The target is a bacterial ANTAR domain-containing protein. The site is mostly helical with a short loop, a surface of hydrophobic side chains flanked by charged ones, and the binder is an antibody Fv. Every structure and binding effect described here is computed, and nothing has been measured.

Target sequence: MEIPERRGQAKQEDGDRKPHLTETEDENKRIRRLQIMMNMVTSVLSQEDMSLEEAMELVANAKRAALAMFPDKELAYDLIYKPRLQRLLRERFRLQ

Starting binder: VH: QITLKESGPTLVKPTQTLTLTCTFSGFSFSTGGVAMSWIRQPPGKALEWLASIFYRDEKQYNPSLKSRLTVTKDTSKNQVVLTMTNMDPVDTATYYCARISSDDFDYWGQGTLVTVSS VL: DIQMTQSPSSLSTSVGDRVTITCRASQDIIIDLAWYQQKPGKAPKLLIYDASRLNSGVASRFSGSGSGTDFTFTISSLQPEDVATYFCQQLNITSWTFGQGTKLEIK

A model of the two together, with the target as the first chain:
């Protein structure tokens, strides 16, 4: 499946070092996945025909999925993404 | 009326540990919606985010520096403290504390220049 | 590991001119981008957040636009007090990254 010495080219690896690279690669992949998910959620909230209840459930599910990827970052999520999603809900459904 | 002020040593020798304190006023750090951060700027270079801390002790660290950094808070004194180990001349920079809100880094201290030299 | 690339690195122009500075992200950051002004010897000041929203107390001649990977900061009519270095900054759930800055001068 993988070619240890040739992936990345010129890498010299043993079993102990793979966990470090895997953790960094895993975190970067989770960051990318979260960004893609948030882009999709933003698009759906802006464009799809849905009820407020369905939109609120989408927002709640987005947070649950984000915290599954980053369980220790709830306050960071609430600082970065929560206000943006709340603005989209307000604008879409004319809330005040 | 929101103010942030950095304090600590201005000269540190290589290998020593730097401890900086940010004292703030004009807002409460006992509720959600804000975080306190440390950012540095080497002379003539870009800003580099170091660490952030939220009121419930949730923390973020720059991954390239994480092993050297500790951020803590004392809400009774309105203070956030940065500790950075194993200082090196390349760490010479102005160190800022800043507040994060939904508006990103909306308030900054004046900064304190820390020089790392033998 | 998101990289932010600003252009130009420096710009010299006249009072009253329109100024445009760009910032490119190495991957899609949606609208997770802010713009800061930094004058010599001073701390940065937040101008624009969420790519296009003007921070409170910031003059209306400043604006931001863009989404995804390409972002633009504009000063509609340059004033003498706008001489500064301008930085873009992205954020995500784990980290914050600044662009290298654009030094703006008056001819």
């Amino acid at each position: 499946m993988e070619i240890p010495e040739r992936r990345g080219q010129a890498k010299q690896e043993d079993g102990d070092r793979k966990p470090h690279l895997t953790e960094t690669e895993d975190e970067n992949k989770r960051i990318r996945r979260l960004q893609i998910m948030m882009n999709m959620v933003t698009s759906v909230l802006s464009q799809e025909d849905m009820s407020l209840e369905e939109a609120m459930e989408l927002v709640a599910n987005a947070k649950r999925a984000a915290l599954a990827m980053f369980p220790d970052k709830e306050l960071a999520y609430d600082l970065i993404y929560k206000p943006r999603l709340q603005r989209l809900l307000r604008e879409r459904f004319r809330l005040q | 009326q929101i103010t942030l002020k950095e304090s600590g040593p201005t000269l540190v020798k290589p290998t020593q540990t730097l401890t900086l304190t940010c004292t703030f006023s004009g807002f409460s750090f006992s509720t959600g919606g804000v975080a306190m951060s440390w950012i540095r700027q080497p002379p003539g270079k870009a800003l580099e985010w170091l660490a952030s801390i939220f009121y419930r002790d949730e923390k973020q660290y720059n991954p390239s520096l994480k092993s050297r950094l500790t951020v803590t808070k004392d809400t009774s004194k309105n203070q956030v403290v940065l500790t950075m180990t194993n200082m090196d001349p390349v760490d010479t920079a102005t160190y800022y504390c800043a507040r994060i809100s939904s508006d990103d880094f909306d308030y900054w201290g004046q900064g304190t220049l820390v020089t790392v030299s033998s | 590991d998101i990289q932010m690339t600003q252009s130009p690195s420096s710009l010299s122009t006249s009072v009253g001119d329109r100024v445009t500075i760009t910032c490119r992200a190495s991957q899609d950051i949606i609208i997770d981008l802010a713009w800061y002004q930094q004058k010599p010897g001073k701390a940065p000041k937040l101008l624009i957040y969420d790519a296009s929203r003007l921070n409170s107390g910031v003059a209306s001649r400043f604006s931001g636009s863009g989404s995804g990977t390409d972002f633009t900061f504009t000063i509609s009519s340059l004033q003498p007090e706008d001489v500064a270095t301008y930085f873009c900054q992205q954020l995500n759930i784990t980290s914050w990254t600044f662009g290298q800055g654009t030094k703006l001068e008056i001819k």

Binder residues are marked HC (heavy chain) or LC (light chain), and unmarked residues belong to the target. Numbering is sequential along each chain and follows no antibody scheme. Each design is compared with the parent sequence, the best variant up to that point.

## Design 1: Two acids and an isoleucine

HC Glu58 hydrogen-bonds to the target backbone at Glu74, Leu75 and Ala76. LC Asp32 forms a salt bridge with Arg84, and LC Ile93 nestles among Leu34, Phe70, Lys73 and Tyr77. What happens with HC Glu58→Gln, LC Asp32→Leu and LC Ile93→Pro?

Result: Computed binding goes down sharply, and the binder cannot be placed reliably. With three sets of contacts altered together, no single swap can be blamed.

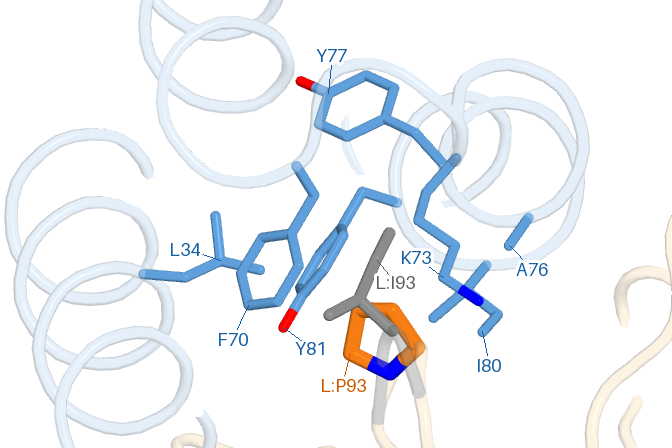
LC Ile93→Pro near target Leu34, Phe70 and Tyr77, with the old side chain gray, the new one orange and target residues blue. These views use one predicted model apiece and draw its polar contacts as dashes; a bond that most other predictions lack is treated as absent in the text.

## Design 2: CDR-H2 and CDR-L3

HC Arg56 leans on Leu75, HC Glu58 holds the backbone there, and LC Asn92 touches Ile31. How do HC Arg56→Val, HC Glu58→Trp and LC Asn92→His fare?

Result: The predicted effect is strongly negative, with no dependable model of the complex. Tryptophan cannot accept hydrogen bonds as glutamate does, which may be part of the cause.

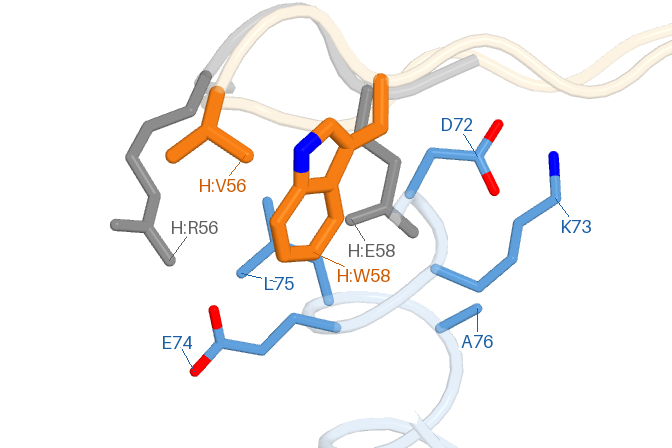
HC Glu58→Trp and HC Arg56→Val, overlaid on the parent's pose beside target Asp72 through Ala76.

## Design 3: Lysine in CDR-L3

LC Ile93 sits in the largely hydrophobic pocket around Leu34 and Phe70. What does LC Ile93→Lys do alone?

Result: Computed binding falls a long way, and no clear pose emerges. The pocket probably suits a branched hydrocarbon far better than a charge, which is costly to take out of water.

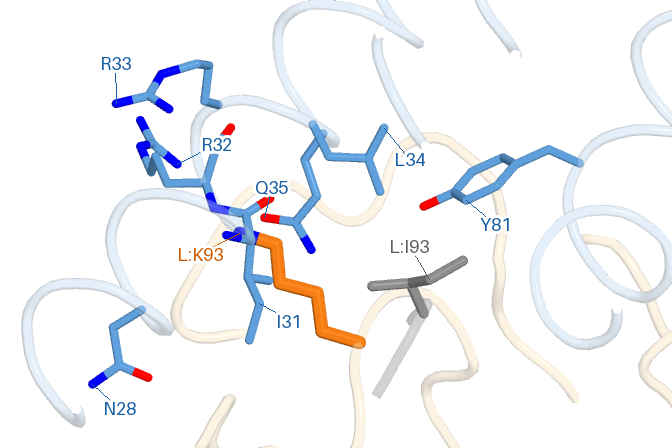
LC Ile93→Lys, superimposed on the parent's pose, with target Ile31, Leu34 and Tyr81.

## Design 4: Leucine in CDR-L2

LC Arg53 pairs with Glu91 but also lies against the like-charged Arg87. Which way does LC Arg53→Leu tip the balance?

Result: Computed binding is about unchanged, so the parent sequence stays. Leucine only grazes Arg87. Losing an attraction and a repulsion together may roughly cancel out.

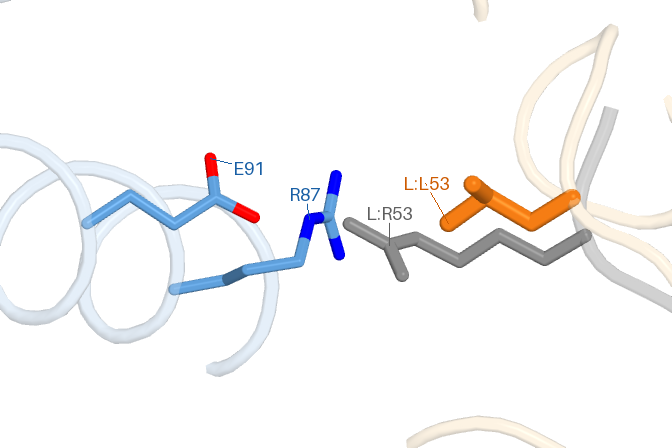
LC Arg53→Leu with target Arg87 and Glu91.

## Design 5: Two tyrosines and a glycine

HC Phe54 covers Leu75, Ala76 and Leu79, LC Ile30 rests on Met38 and Asn39, and LC Trp96 just reaches Leu79. What follows from HC Phe54→Tyr, LC Ile30→Gly and LC Trp96→Tyr?

Result: Computed binding goes up, and all three swaps enter the parent sequence. HC Tyr54 keeps the same three partners, LC Gly30 skims Gln35 and Asn39, and LC Tyr96 has no consistent contact. LC Ile93 now also reaches Tyr81, so the smaller side chains may let the light chain settle differently, though the gain cannot be assigned to one swap.

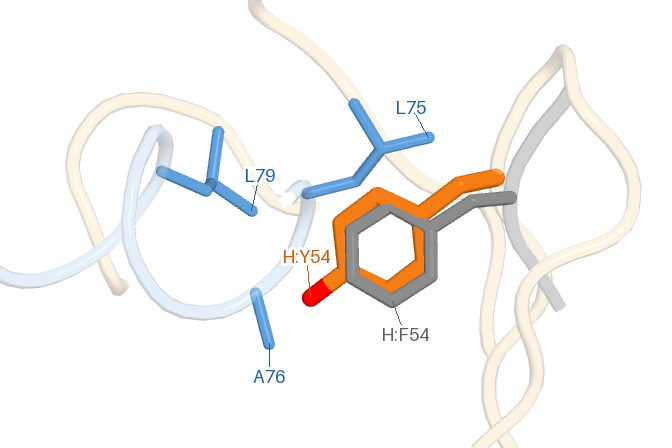
HC Phe54→Tyr with target Leu75, Ala76 and Leu79.

## Design 6: Rearranging charges

HC Tyr55 and HC Arg56 both touch Leu75, while LC Arg53 meets Arg87 and Glu91. What comes of HC Tyr55→Arg, HC Arg56→Lys and LC Arg53→Leu?

Result: The predicted effect is large and negative. HC Arg55 finds no steady partner, while HC Lys56 still meets Leu75 and LC Leu53 lies against Arg87. Target Tyr81 loses LC Ile93 and gains a hydrogen bond with LC Asp32. Since the LC swap is neutral in design 4, suspicion falls on the HC pair, perhaps especially the lost ring.

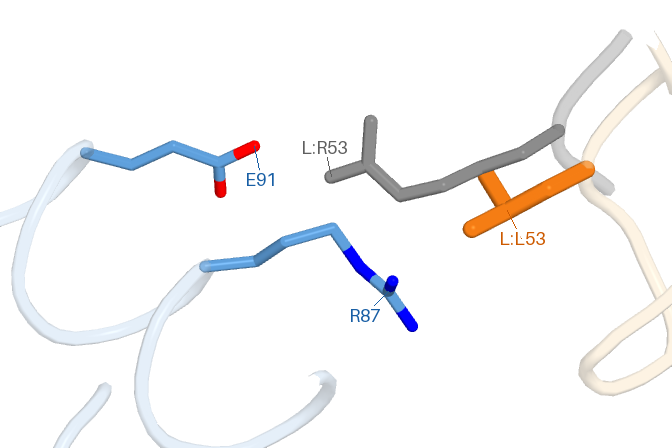
LC Arg53→Leu beside target Arg87 and Glu91.

## Design 7: Three loops

HC Tyr54 lies over Leu75, Ala76 and Leu79, HC Ser102 brushes Leu79, and LC Asp28 hydrogen-bonds to Asn39. How does the interface take HC Tyr54→Arg, HC Ser102→Lys and LC Asp28→His?

Result: Computed binding drops steeply, leaving the binder's position uncertain. Two new charges near hydrophobic Leu79 are a plausible cause, but the swaps are not separated.

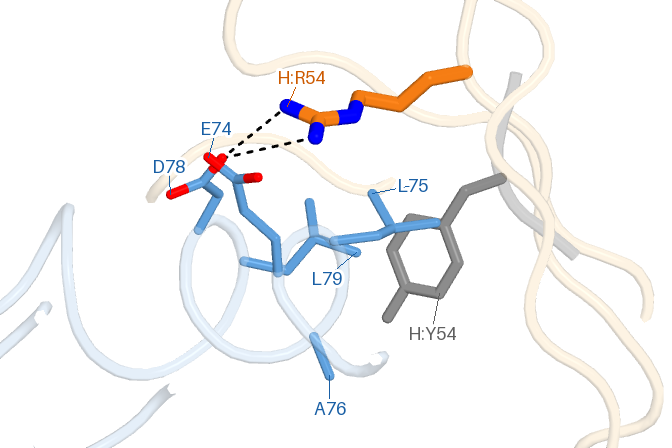
HC Tyr54→Arg with target Leu75, Ala76, Asp78 and Leu79.

## Design 8: Both chains

HC Tyr54 and HC Arg56 share Leu75, and LC Ile93 fills its pocket, which now includes Tyr81. What should we expect of HC Tyr54→Phe, HC Arg56→Asn and LC Ile93→Pro?

Result: A strongly negative effect is predicted, without a trustworthy pose. Phenylalanine makes the same contacts as tyrosine in the starting binder, so it seems an unlikely cause. The proline, shared with design 1, is a likelier one.

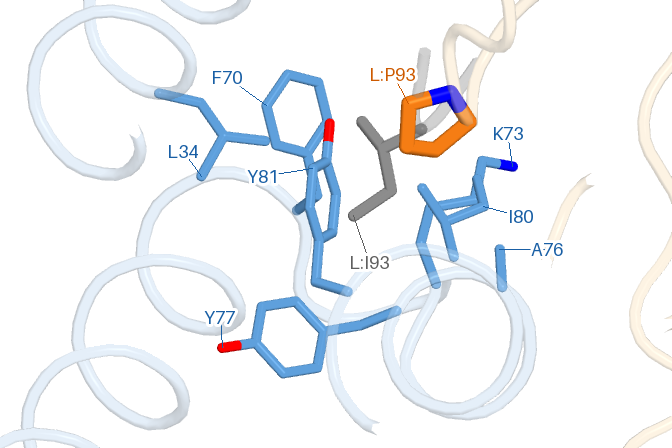
LC Ile93→Pro, laid onto the parent's pose, among target Leu34, Phe70, Tyr77 and Tyr81.

## Design 9: Leucine in CDR-H1

HC Gly33 has only glancing contact with Leu79. What does adding a hydrophobic side chain through HC Gly33→Leu do?

Result: Computed binding goes far down, and there is no reliable structure to explain it. Leucine may lack room, or the loop may need a backbone shape that glycine adopts most easily.

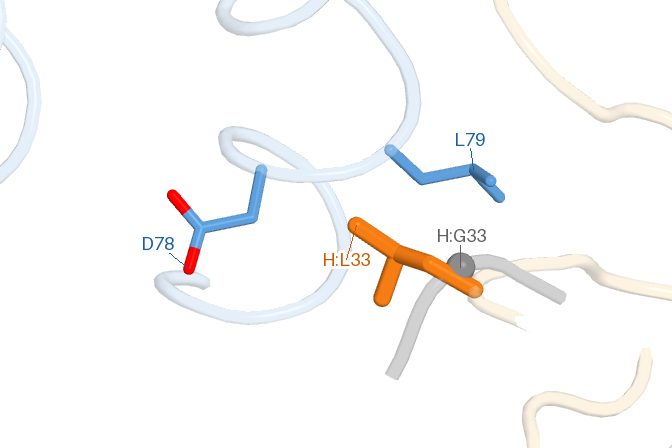
HC Gly33→Leu near target Asp78 and Leu79.

## Design 10: Aspartate in CDR-H2

The ring of HC Tyr54 spans Leu75, Ala76 and Leu79. Where does HC Tyr54→Asp lead?

Result: The predicted effect is negative. The pose shifts, and the aspartate keeps only Leu75 while approaching the like-charged Asp78. HC Arg56 gains a salt bridge to Glu74 but nears Lys63, and HC Glu58 loses its hold on Lys73 and Leu75. This patch appears to prefer a broad, uncharged ring.

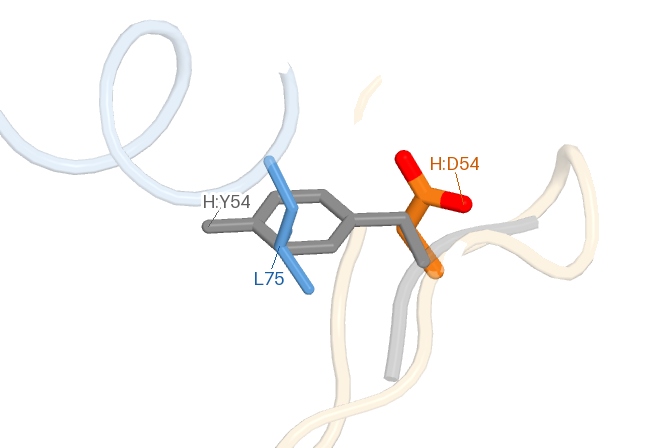
HC Tyr54→Asp beside target Leu75, with the parent binder laid onto the new pose.

## Design 11: Two rings and an isoleucine

HC Tyr54 and HC Tyr55 both press against Leu75, and LC Ile93 occupies the pocket by Phe70. What about HC Tyr54→Arg, HC Tyr55→Val and LC Ile93→Pro?

Result: Computed binding goes down heavily, and the model settles on no clear arrangement. Disturbing both hydrophobic patches probably accounts for this, although each swap's share is unknown.

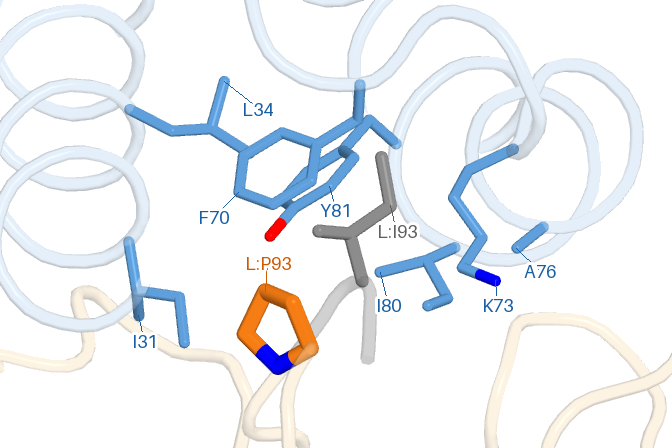
LC Ile93→Pro, overlaid on the parent's pose, with target Leu34, Phe70 and Tyr81.

## Design 12: Tyrosine in CDR-H2

HC Glu58 lies along Lys73 and Leu75 and bonds to the backbone of Glu74 through Ala76. How does HC Glu58→Tyr compare?

Result: The predicted effect is negative by a wide margin. Tyrosine keeps the packing and hydrogen-bonds to Lys73, and LC Thr94 gains a bond to Glu27, but the three backbone bonds disappear. Those target residues begin a helix, where exposed NH groups attract a carboxylate, so glutamate probably acts as a helix cap.

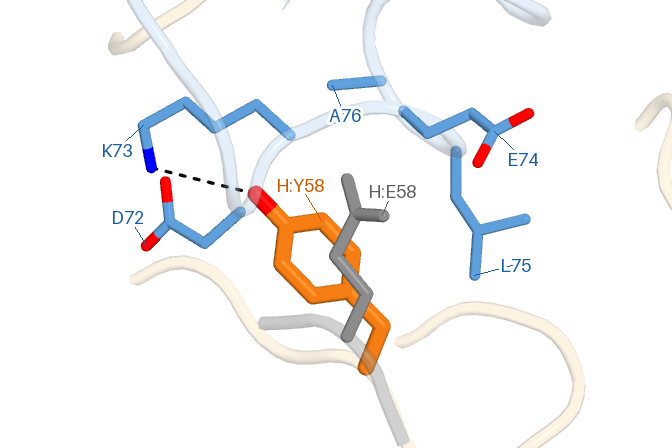
HC Glu58→Tyr with target Asp72 through Ala76.

## Design 13: From acid to amide

HC Glu58 meets that first helical turn with a charged tip. What happens with HC Glu58→Gln, similar in shape but neutral?

Result: Computed binding goes down. Glutamine touches Leu75 but makes none of the backbone bonds, which suggests that the cap depends on the charged carboxylate as well as on reach.

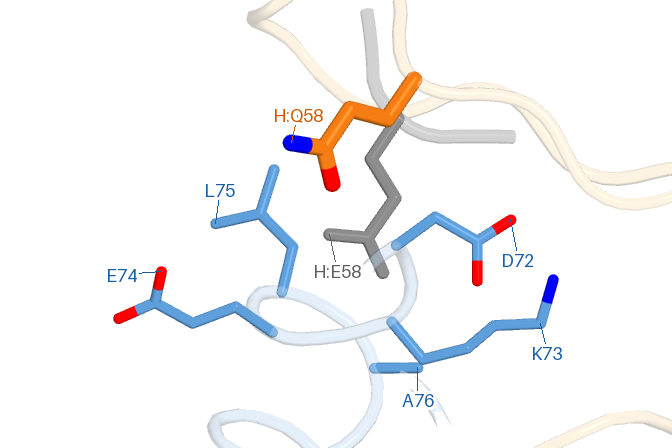
HC Glu58→Gln beside target Glu74, Leu75 and Ala76.

## Design 14: Proline in CDR-L3

LC Ile93 contacts Leu34, Phe70, Lys73, Tyr77 and Tyr81. What does LC Ile93→Pro do with no other swap present?

Result: Computed binding plunges, and no convincing pose remains. Proline likely fills the pocket poorly and constrains the loop. This swap could be enough to explain designs 1, 8 and 11, though that does not clear their other swaps.

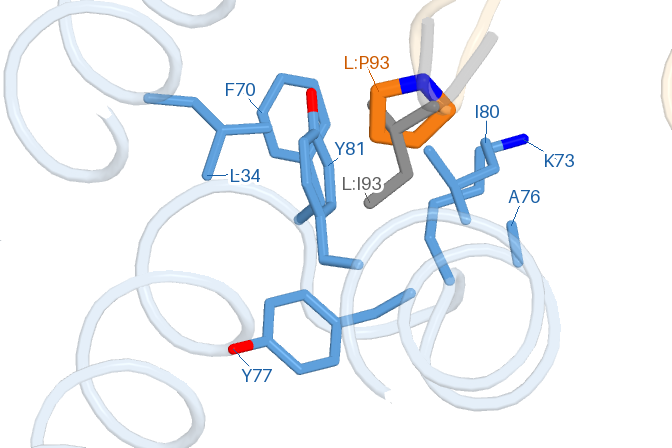
LC Ile93→Pro among target Leu34, Phe70, Lys73, Tyr77 and Tyr81.

## Design 15: Methionine in CDR-H2

Besides its backbone bonds, HC Glu58 rests against Lys73 and Leu75. How does a flexible, nonpolar side chain fare in HC Glu58→Met?

Result: The swap has a large negative predicted effect. Methionine retains only Leu75, while the backbone of LC Ile29 gains a hydrogen bond to Gln35. As with tyrosine and glutamine, the missing cap is the likely reason.

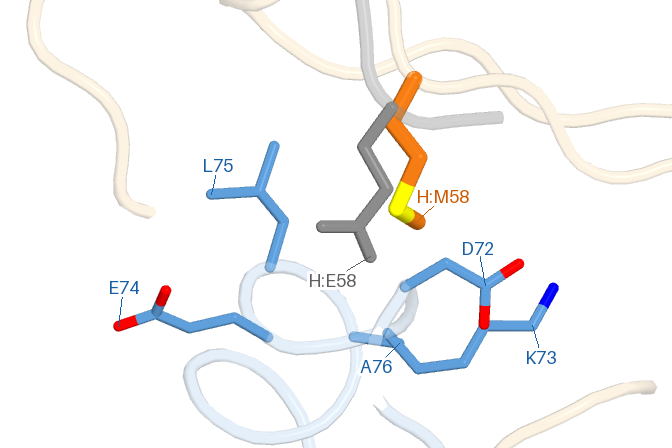
HC Glu58→Met with target Lys73 through Ala76.

## Design 16: Two faint contacts and a salt bridge

HC Ala35 grazes Leu79, HC Gln60 skims Ala76, and LC Asp32 pairs with Arg84. What do HC Ala35→Gln, HC Gln60→Val and LC Asp32→Thr bring?

Result: Computed binding goes down greatly, with the pose unresolved. Threonine cannot keep the salt bridge, but either HC swap could also contribute.

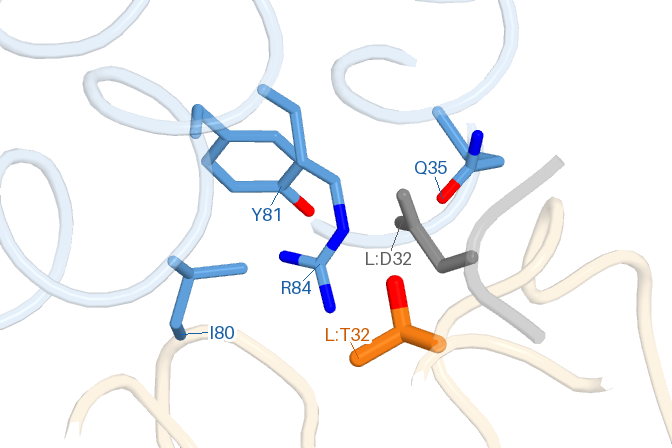
LC Asp32→Thr with target Gln35, Ile80, Tyr81 and Arg84.

## Design 17: Asparagine in CDR-H2

HC Arg56 lies against Leu75. What does HC Arg56→Asn do by itself?

Result: The predicted effect is positive, and the swap joins the parent sequence. Asparagine touches Leu75 too, so the contacts do not explain the gain. A short, neutral side chain may be less costly to hold there. In design 8, the proline probably masks any benefit.

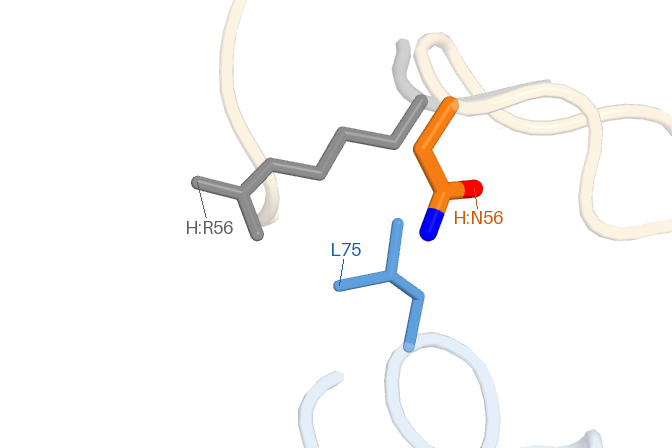
HC Arg56→Asn beside target Leu75.

## What the predictions favor

Design 17 is the best overall: VH: QITLKESGPTLVKPTQTLTLTCTFSGFSFSTGGVAMSWIRQPPGKALEWLASIYYNDEKQYNPSLKSRLTVTKDTSKNQVVLTMTNMDPVDTATYYCARISSDDFDYWGQGTLVTVSS VL: DIQMTQSPSSLSTSVGDRVTITCRASQDIGIDLAWYQQKPGKAPKLLIYDASRLNSGVASRFSGSGSGTDFTFTISSLQPEDVATYFCQQLNITSYTFGQGTKLEIK

It carries HC Phe54→Tyr, HC Arg56→Asn, LC Ile30→Gly and LC Trp96→Tyr. Its computed binding is far above that of the starting binder, and its interface is predicted with moderate confidence.

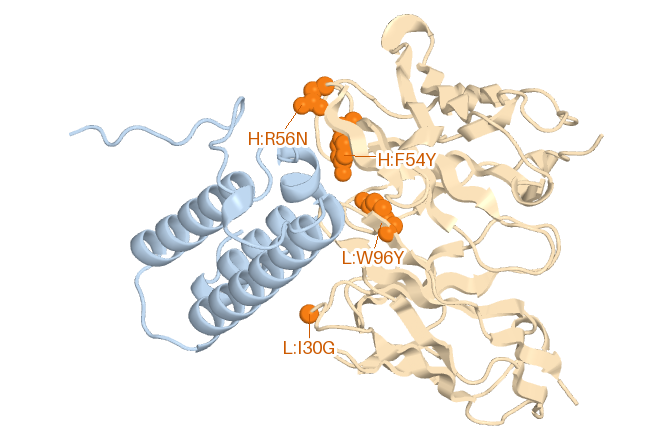
The final complex, with the target pale blue, the binder pale orange and side chains that differ from the start as orange spheres.

So what does this target want? The predictions favor three anchors: glutamate at HC 58 to cap the helix beginning at Glu74, isoleucine at LC 93 to fill the pocket around Leu34 and Phe70, and an aromatic ring at HC 54 over Leu75, Ala76 and Leu79. They also favor glycine at HC 33, and asparagine over arginine at HC 56.

Support for HC Tyr55, for LC Asp32 opposite Arg84, and for the smaller residues at LC 30 and LC 96 comes only from combined swaps, while LC 53 tolerates leucine. The predictions argue against proline or lysine in the pocket, charge in place of the HC 54 ring, bulk at HC 33, and giving up the carboxylate at HC 58.